# Mutating an antibody Fv against CcdA

The target is cytochrome C biogenesis protein CcdA, possibly just one domain of it. The site spans strands, parts of two helices and neighbouring loops, with a mix of charged, polar and hydrophobic side chains.

Target sequence: MYIVIFITAKDKAEAEKIARHLVSHKLAACVNISSGVESFFWWENKIDTASEVLLIVKSKKSLFKKIVAAVRAVHSYNVPEIIALPVIDGHKDYLKWINDSLRKK

Starting Fv: VH: EVQLLESGGGLVQPGGSLRLTCATSGFTFSDYAMSWVRQAPGKGLEWVSSYIKDPTFIYYADSVKGRFTISRDNSKSTLSLHMNSLRAEDSALYFCAKDKNSQKPGLGFGSWGQGTLVTVSS VL: DIQMTQSPSTLSASVGDRVTITCRASQSIDKNLAWYQQKPGKAPKLLIYTASTLHSGVPSRFSGSGSGTEFTLTISSLQPDDFATYYCQHSSSDKYTFGQGTKVEIK

Structure prediction before any mutation:
């Protein structure tokens, strides 16, 4: 089962570190990094804000727990946002490429 | 209600050592990134070191790397700065600072102590 | 490394004036910028974070704006309590950087 994982990071440098870590350990086939994310959330009874970076990770459900552990090791946040969505359909050649990219030789 | 109290400053000779301590109360110490910021007389603010969440997330300004060591004791709710090989340039008022947000470090230093003075002079 | 440069270094103003202080980053920092106020002999106080979000207890006459490399702190009507030195600050994942400060003096 293929998944897409959303991760938010403090800045681009942290996002790049996470992305390289996941790809180099064959935990992700691809990581997209998008800057300019403005986050709004409750903190101490008021709406708080942060300027963040979004990572979009392509992988498989079987690797999710390993991905969480790997991300926590390099992420500066106490409780980082790491949430997965199922890929309900996709271009078959691209999905095959994801699977091949996660195989250790 | 958040309280930060620095201690351990004083007069020391060049090449000497000091240990600064920041006693904290009024918040769950282990949840927050903690930092040291210094200010030389008549000068601006200079970041010294931060302890974010665990030992792999400890950072230093280039000017103090290899000479200063930040540590924390969560059981005593204290932050420490061990300063070795002190130089005249390290003379400053040293502040302990707490991040405003425990989940997202680096948004800003929401609470500050009043500082402890370090003077490096022969 | 990212450098933060404030202008002006010193500003003379009268009570009631609109005051604007500028902070420039050497490369884009999105909205990752905070502003502090410091009075002589006192600890700094956080005013604004995330470029434009007011910290708790900060008067509404203070505002922040900007994104990328250019940021401003504005005091809409200067009060006697506002004569102080103001610092901008950026934090990355492994380094924190302050601007050199802007001193706001009575004219």
């Amino acid at each position: 089962m293929y998944i897409v994982i959303f991760i938010t990071a403090k800045d681009k440098a942290e996002a790049e570190k996470i992305a390289r870590h996941l790809v180099s350990h064959k935990l992700a086939a691809c990581v997209n990094i998008s800057s300019g994310v403005e986050s709004f959330f409750w903190w101490e009874n008021k709406i708080d804000t942060a300027s963040e970076v979004l990572l979009i990770v392509k992988s498989k459900k079987s690797l999710f727990k390993k991905i969480v552990a790997a991300v926590r090791a390099v992420h500066s946040y106490n409780v980082p946002e790491i949430i997965a969505l199922p890929v309900i359909d996709g271009h078959k050649d691209y999905l095959k490429w994801i699977n091949d990219s996660l195989r250790k030789k | 209600e958040v309280q930060l109290l620095e201690s351990g400053g004083g007069l020391v000779q060049p090449g000497g050592s000091l240990r600064l301590t920041c006693a904290t109360s009024g918040f769950t110490f282990s949840d927050y990134a903690m930092s040291w910021v210094r200010q030389a007389p008549g000068k601006g603010l200079e970041w010294v070191s931060s302890y974010i969440k665990d030992p792999t997330f400890i950072y230093y300004a280039d000017s103090v790397k290899g000479r200063f060591t930040i540590s924390r004791d969560n059981s005593k709710s204290t932050l420490s700065l061990h300063m070795n090989s002190l130089r005249a340039e390290d003379s400053a008022l040293y502040f302990c600072a707490k991040d405003k947000n425990s989940q997202k470090p680096g948004l800003g230093f929401g609470s500050w102590g009043q500082g402890t003075l370090v003077t490096v002079s022969s | 490394d990212i450098q933060m440069t404030q202008s002006p270094s010193t500003l003379s103003a009268s009570v009631g004036d609109r005051v604007t202080i500028t902070c420039r980053a050497s490369q884009s920092i999105d909205k990752n910028l905070a502003w502090y106020q410091q009075k002589p002999g006192k600890a700094p106080k956080l005013l604004i974070y995330t470029a434009s979000t007011l910290h708790s207890g900060v008067p509404s006459r203070f505002s922040g704006s900007g994104s990328g490399t250019e940021f401003t702190l504005t005091i809409s009507s200067l009060q006697p309590d506002d004569f102080a030195t103001y610092y901008c600050q950026h934090s990355s994942s492994d380094k924190y950087t302050f601007g050199q400060g802007t001193k706001v003096e009575i004219k």

Every structure and binding outcome here comes from computation, not measurement. H: and L: mark the antibody's heavy and light chains, and target residues have no prefix. Numbering runs sequentially along each chain rather than following an antibody scheme. Each design is made from, and compared with, the best design so far.

## CDR-L2 and the target's strands

L:p.Leu54Ile is predicted to leave the stability of the complex about the same, so it is not kept. L:Leu54 only grazes Lys46, and isoleucine makes no lasting contact, which suggests little is at stake in this swap.

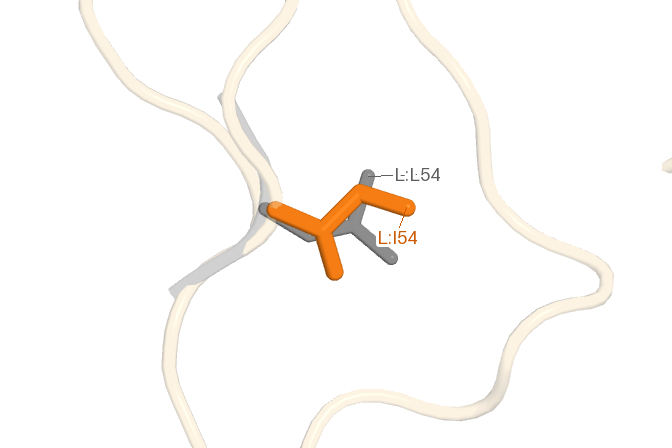
L:p.Leu54Ile, with the old side chain gray and the new one orange; target residues, blue in close-ups, are too distant to appear here. Dashes in these pictures mark polar contacts in a single prediction; the discussion ignores those that don't recur across predictions.

L:p.Thr50Pro is predicted to stabilize the complex and is carried forward. Proline keeps the threonine's packing against Thr49 and Ala50 but gives up its hydrogen bonds to Thr49.

Elsewhere, the CDR-H3 backbone gains hydrogen bonds from H:Lys100 to Trp43, H:Gln103 to Asn78 and H:Gly106 to Lys10. Meanwhile, H:Asn101 and L:Tyr49 lose theirs to Asp48, and H:Lys104 comes off Phe41. Proline restricts the backbone, so the benefit may come from a different seating of the Fv.

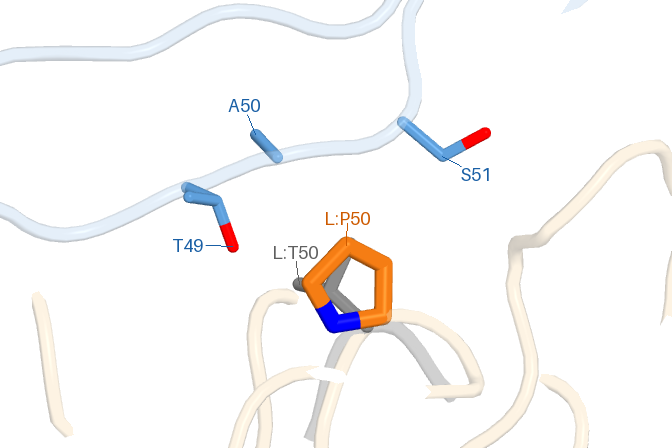
L:p.Thr50Pro beside Thr49, Ala50 and Ser51.

## CDR-L3 and CDR-H2 at the helices

The prediction for L:p.Ser93Tyr is a more stable complex, making this the best design so far. Serine rests against Lys10 and Glu14, with a hydrogen bond from its backbone to Asp11. Tyrosine keeps all of that and also reaches Ala13 and Lys17. Its broad ring probably helps by covering the alanine and the hydrocarbon stems of the charged residues.

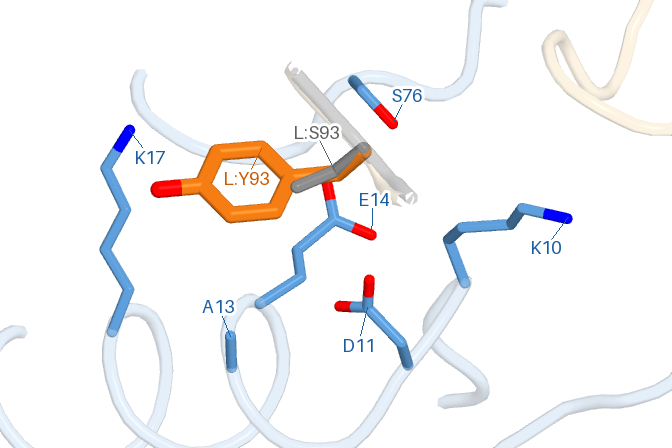
L:p.Ser93Tyr with Lys10, Asp11, Ala13, Glu14 and Lys17.

H:p.Phe57Asn is predicted to destabilize the complex and is dropped. H:Phe57 lies against Val74, His75 and Ser76, where a helix runs into a loop, and the smaller, polar asparagine hardly reaches them. New packing of H:Ile52 on Ser76 and H:Lys104 on Phe41 apparently cannot replace the ring.

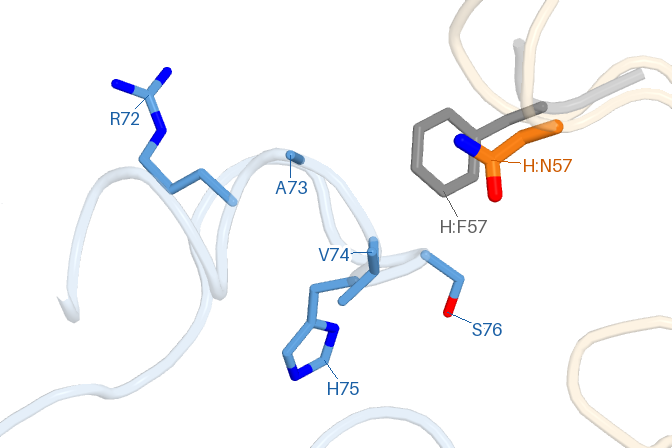
H:p.Phe57Asn next to the stretch from Arg72 to Ser76.

## The heavy chain around Trp43 and the Ser76 loop

With H:p.Gln103Trp, the complex is predicted to gain stability, and the mutation stays. Both side chains pack against Trp43 and Val79, and the backbone-to-backbone hydrogen bond with Asn78 remains. H:Lys100 and H:Ser102 actually lose contacts with Trp43, so the contacts alone do not explain the gain. Plausibly, an indole buries this hydrophobic patch better than an amide does.

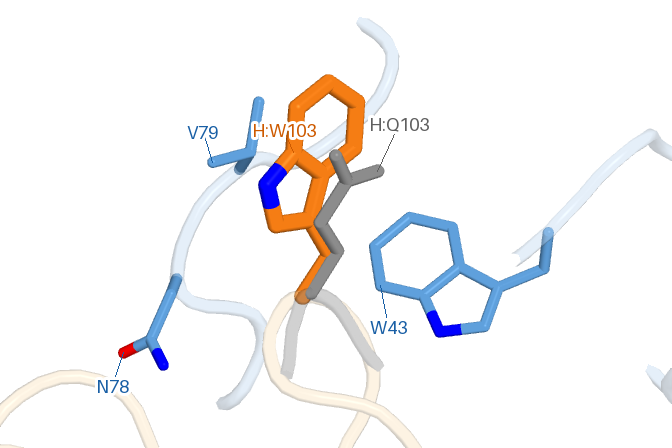
H:p.Gln103Trp with Trp43, Asn78 and Val79.

Predicted stability falls with H:p.Phe57Val, so phenylalanine remains. Its ring now spans Ala73 through Ser76, whereas valine holds no steady contact. L:Asn32 also loses its hydrogen bond to the Lys10 backbone. Taken with the asparagine result, this suggests the position needs reach, and that being hydrophobic is not enough.

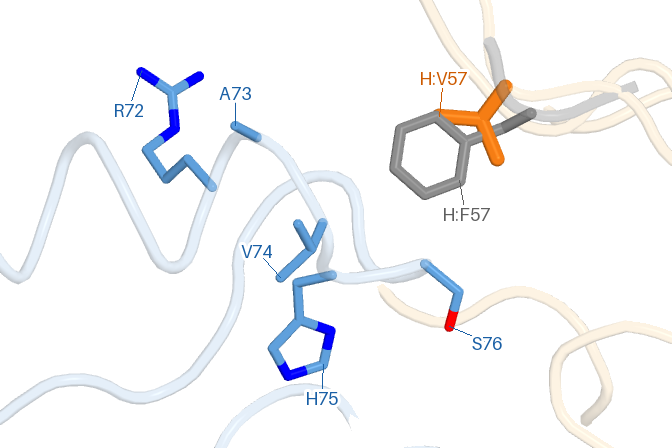
H:p.Phe57Val beside Arg72, Ala73, Val74, His75 and Ser76.

## The CDR3 loops of both chains

L:p.Tyr93Lys is predicted to destabilize the complex strongly and is discarded. Lysine retains the backbone bond to Asp11 but packs only against Glu14. The bonds from H:Lys53 to the Arg72 backbone and from L:Asn32 to the Lys10 backbone also go. Despite the acidic neighbours, no salt bridge forms. Losing the ring and adding positive charge near Lys10 and Lys17 may both hurt.

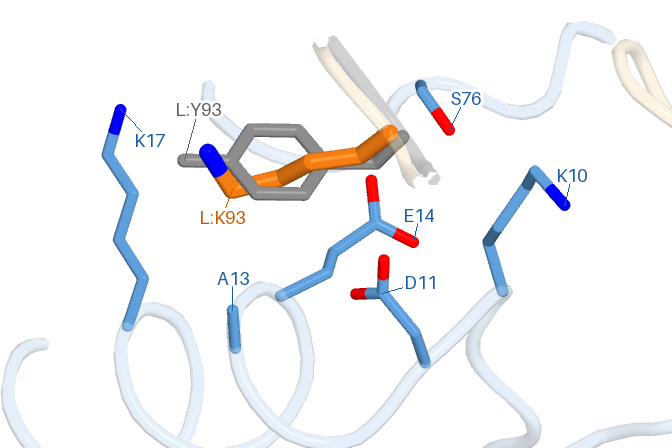
L:p.Tyr93Lys among Lys10, Asp11, Ala13, Glu14 and Lys17.

H:p.Asn101Arg gives a less stable complex in the prediction and is not retained. Asparagine simply leans on Trp43, while arginine adds packing with Phe41 and Asp48, a salt bridge to Asp48 and a hydrogen bond to the Thr49 backbone. H:Trp103 and H:Lys104 gain contacts too.

However, H:Ser102 and H:Trp103 lose their backbone bonds to Asn78, and H:Lys53 loses its bond to the Tyr77 backbone. The weakened hold on that target loop seems to outweigh the gains along the strands.

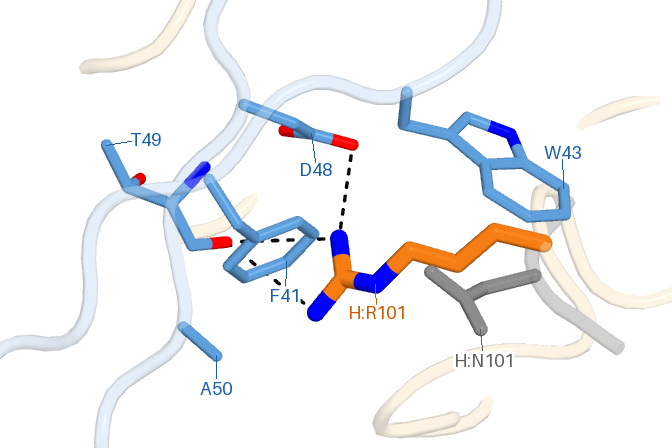
H:p.Asn101Arg with Phe41, Trp43, Asp48, Thr49 and Ala50.

A large destabilization is predicted for L:p.Ser92Leu, which is set aside. Neither side chain does more than brush Lys10 and Asp11, so the cause is probably indirect. L:Ser91 gains a backbone bond to Lys10 and L:Tyr93 gains packing on Asp11. Against that, H:Gly106 and L:Asn32 each lose a hydrogen bond to Lys10, and L:Lys31 loses its bond to Ser51. The extra bulk may disturb how these loops meet.

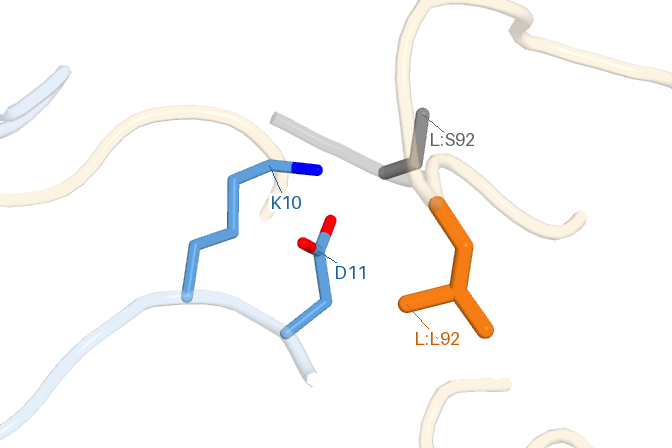
L:p.Ser92Leu near Lys10 and Asp11.

L:p.Tyr93Arg sharply destabilizes the modelled complex, so tyrosine stays. The packing along Lys10, Ala13, Glu14 and Lys17 disappears, leaving arginine in faint contact with Asp11. Hydrogen bonds from L:Asn32 and L:Tyr49 to Lys10, and from H:Lys53 to Arg72, are lost as well. As with lysine, a long cationic chain appears to be a poor substitute for the ring.

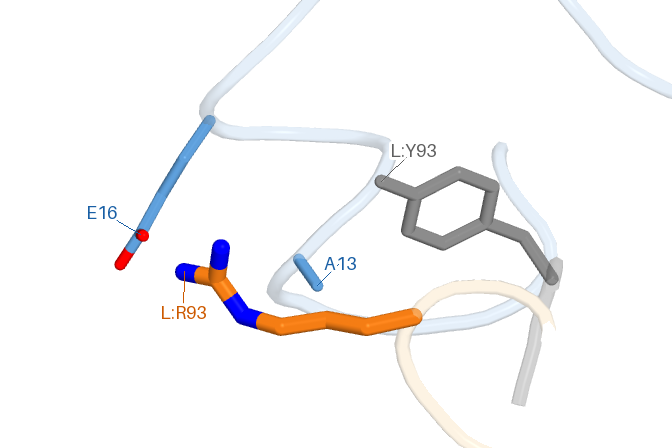
L:p.Tyr93Arg near Ala13 and Glu16, with the old binder superimposed on the new pose.

## The CDR1 loops

L:p.Lys31Ser is predicted to be roughly neutral and is not adopted. Serine loses the packing and salt bridge with Glu38 but preserves the backbone hydrogen bond to Ser51. That salt bridge may be worth little, as is common when water competes for the charges.

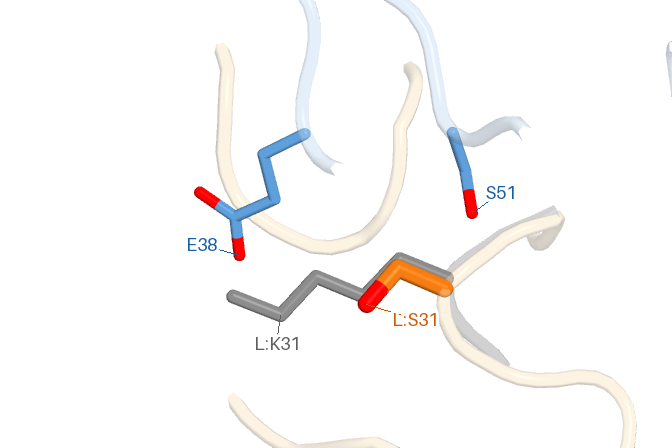
L:p.Lys31Ser with Glu38 and Ser51.

L:p.Asn32Tyr is predicted to destabilize the complex severely and is rejected. Asparagine hydrogen-bonds to both the backbone and side chain of Lys10. The tyrosine design cannot be placed reliably on the target, so its contacts are unknown. One possibility is that the ring does not fit where the small amide does.

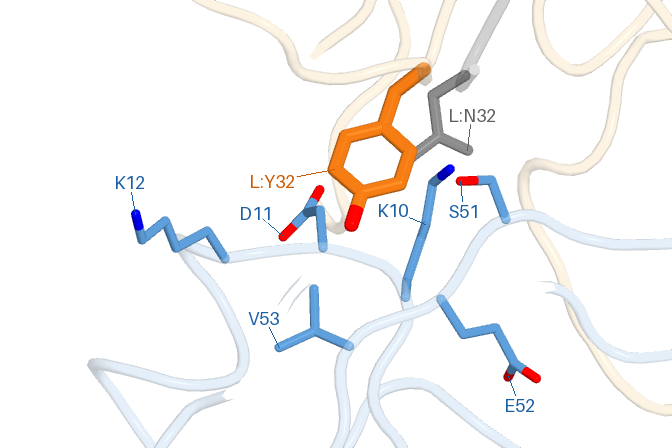
L:p.Asn32Tyr with Lys10 through Lys12 and Ser51 through Val53.

For H:p.Asp31Glu, predicted stability hardly moves, and aspartate is retained. Both residues bond to Asn78 through their backbone, which likely explains why a longer side chain makes no clear difference.

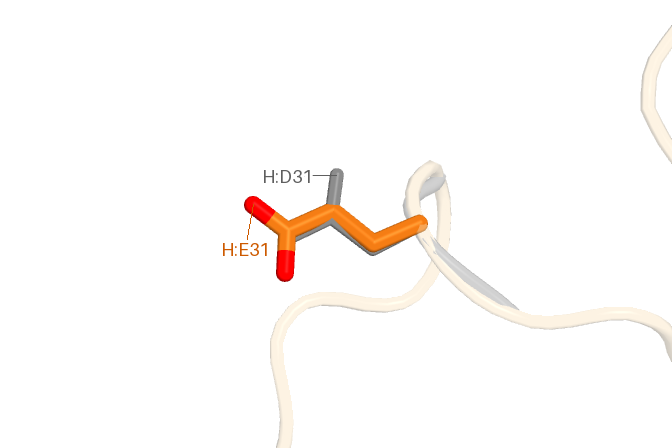
H:p.Asp31Glu, with no target residue near enough to draw.

## Around Lys10

L:p.Tyr93Asn is expected to destabilize the complex and goes no further. Like the original serine, asparagine contacts Lys10, Asp11 and Glu14 but misses Ala13 and Lys17. L:Asn32 also loses its bond to the Lys10 backbone. The penalty is milder than for lysine or arginine, consistent with one cost for removing the ring and another for adding a long, positive side chain.

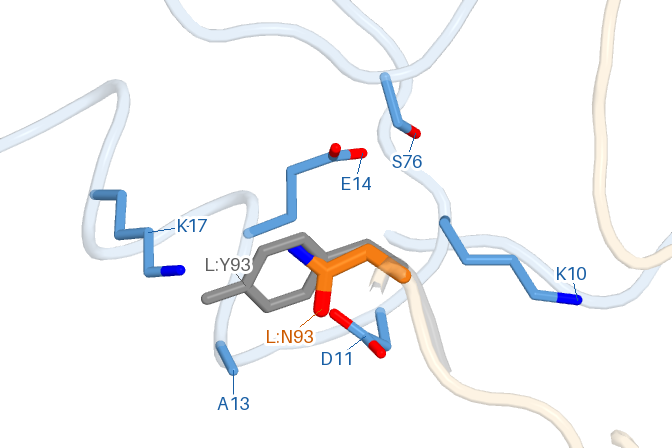
L:p.Tyr93Asn alongside Lys10, Asp11, Ala13, Glu14 and Lys17.

H:p.Gly106Ala brings a steep predicted loss of stability and is not kept. The glycine backbone hydrogen-bonds to Lys10, while alanine has no persistent target contact. L:Asn32 and L:Tyr49 lose their bonds to the Lys10 side chain too. Even a methyl group may crowd this spot, or the loop may need a backbone shape that glycine adopts more easily.

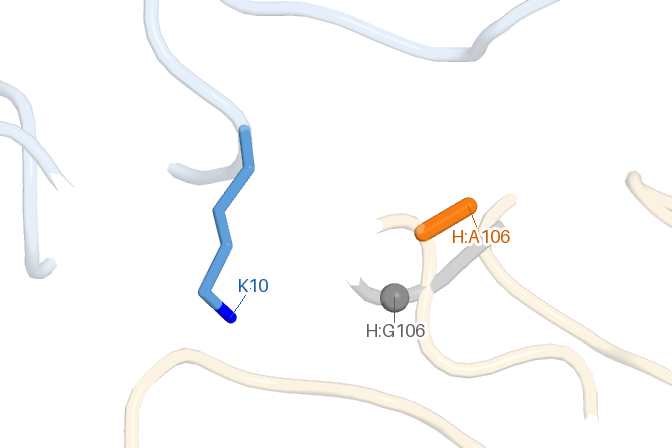
H:p.Gly106Ala beside Lys10.

## The whole interface

The best design overall is L:p.Thr50Pro + L:p.Ser93Tyr + H:p.Gln103Trp. It is predicted to form a far more stable complex than the starting Fv, with moderate confidence in the modelled interface.

Final Fv: VH: EVQLLESGGGLVQPGGSLRLTCATSGFTFSDYAMSWVRQAPGKGLEWVSSYIKDPTFIYYADSVKGRFTISRDNSKSTLSLHMNSLRAEDSALYFCAKDKNSWKPGLGFGSWGQGTLVTVSS VL: DIQMTQSPSTLSASVGDRVTITCRASQSIDKNLAWYQQKPGKAPKLLIYPASTLHSGVPSRFSGSGSGTEFTLTISSLQPDDFATYYCQHSSYDKYTFGQGTKVEIK

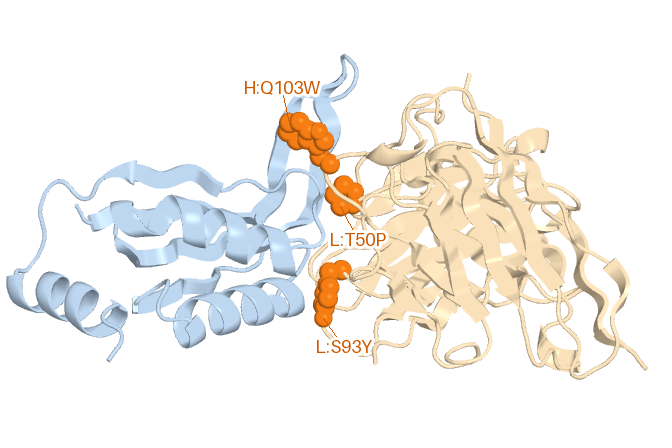
The final complex, with the target pale blue, the binder pale orange and the mutated side chains as orange spheres.

The predictions favor aromatic side chains on three patches: L:Tyr93 along Ala13, Glu14 and Lys17, H:Trp103 on Trp43 and Val79, and H:Phe57 across Ala73 to Ser76. They also prefer L:Pro50 to threonine against Thr49 and Ala50.

Target Lys10 appears to be a polar anchor, held by L:Asn32, L:Tyr49, L:Ser91 and the H:Gly106 backbone. The models favor preserving that network, along with the hydrogen bonds from H:Lys53 and the CDR-H3 backbone to the loop carrying Tyr77 and Asn78. The salt bridge to Glu38 looks dispensable.

They disfavor added bulk at L:Asn32, L:Ser92 and H:Gly106, smaller replacements for H:Phe57, and small polar or, especially, positively charged replacements for L:Tyr93. A new salt bridge also looks like a poor trade when it costs the backbone bonds to Asn78.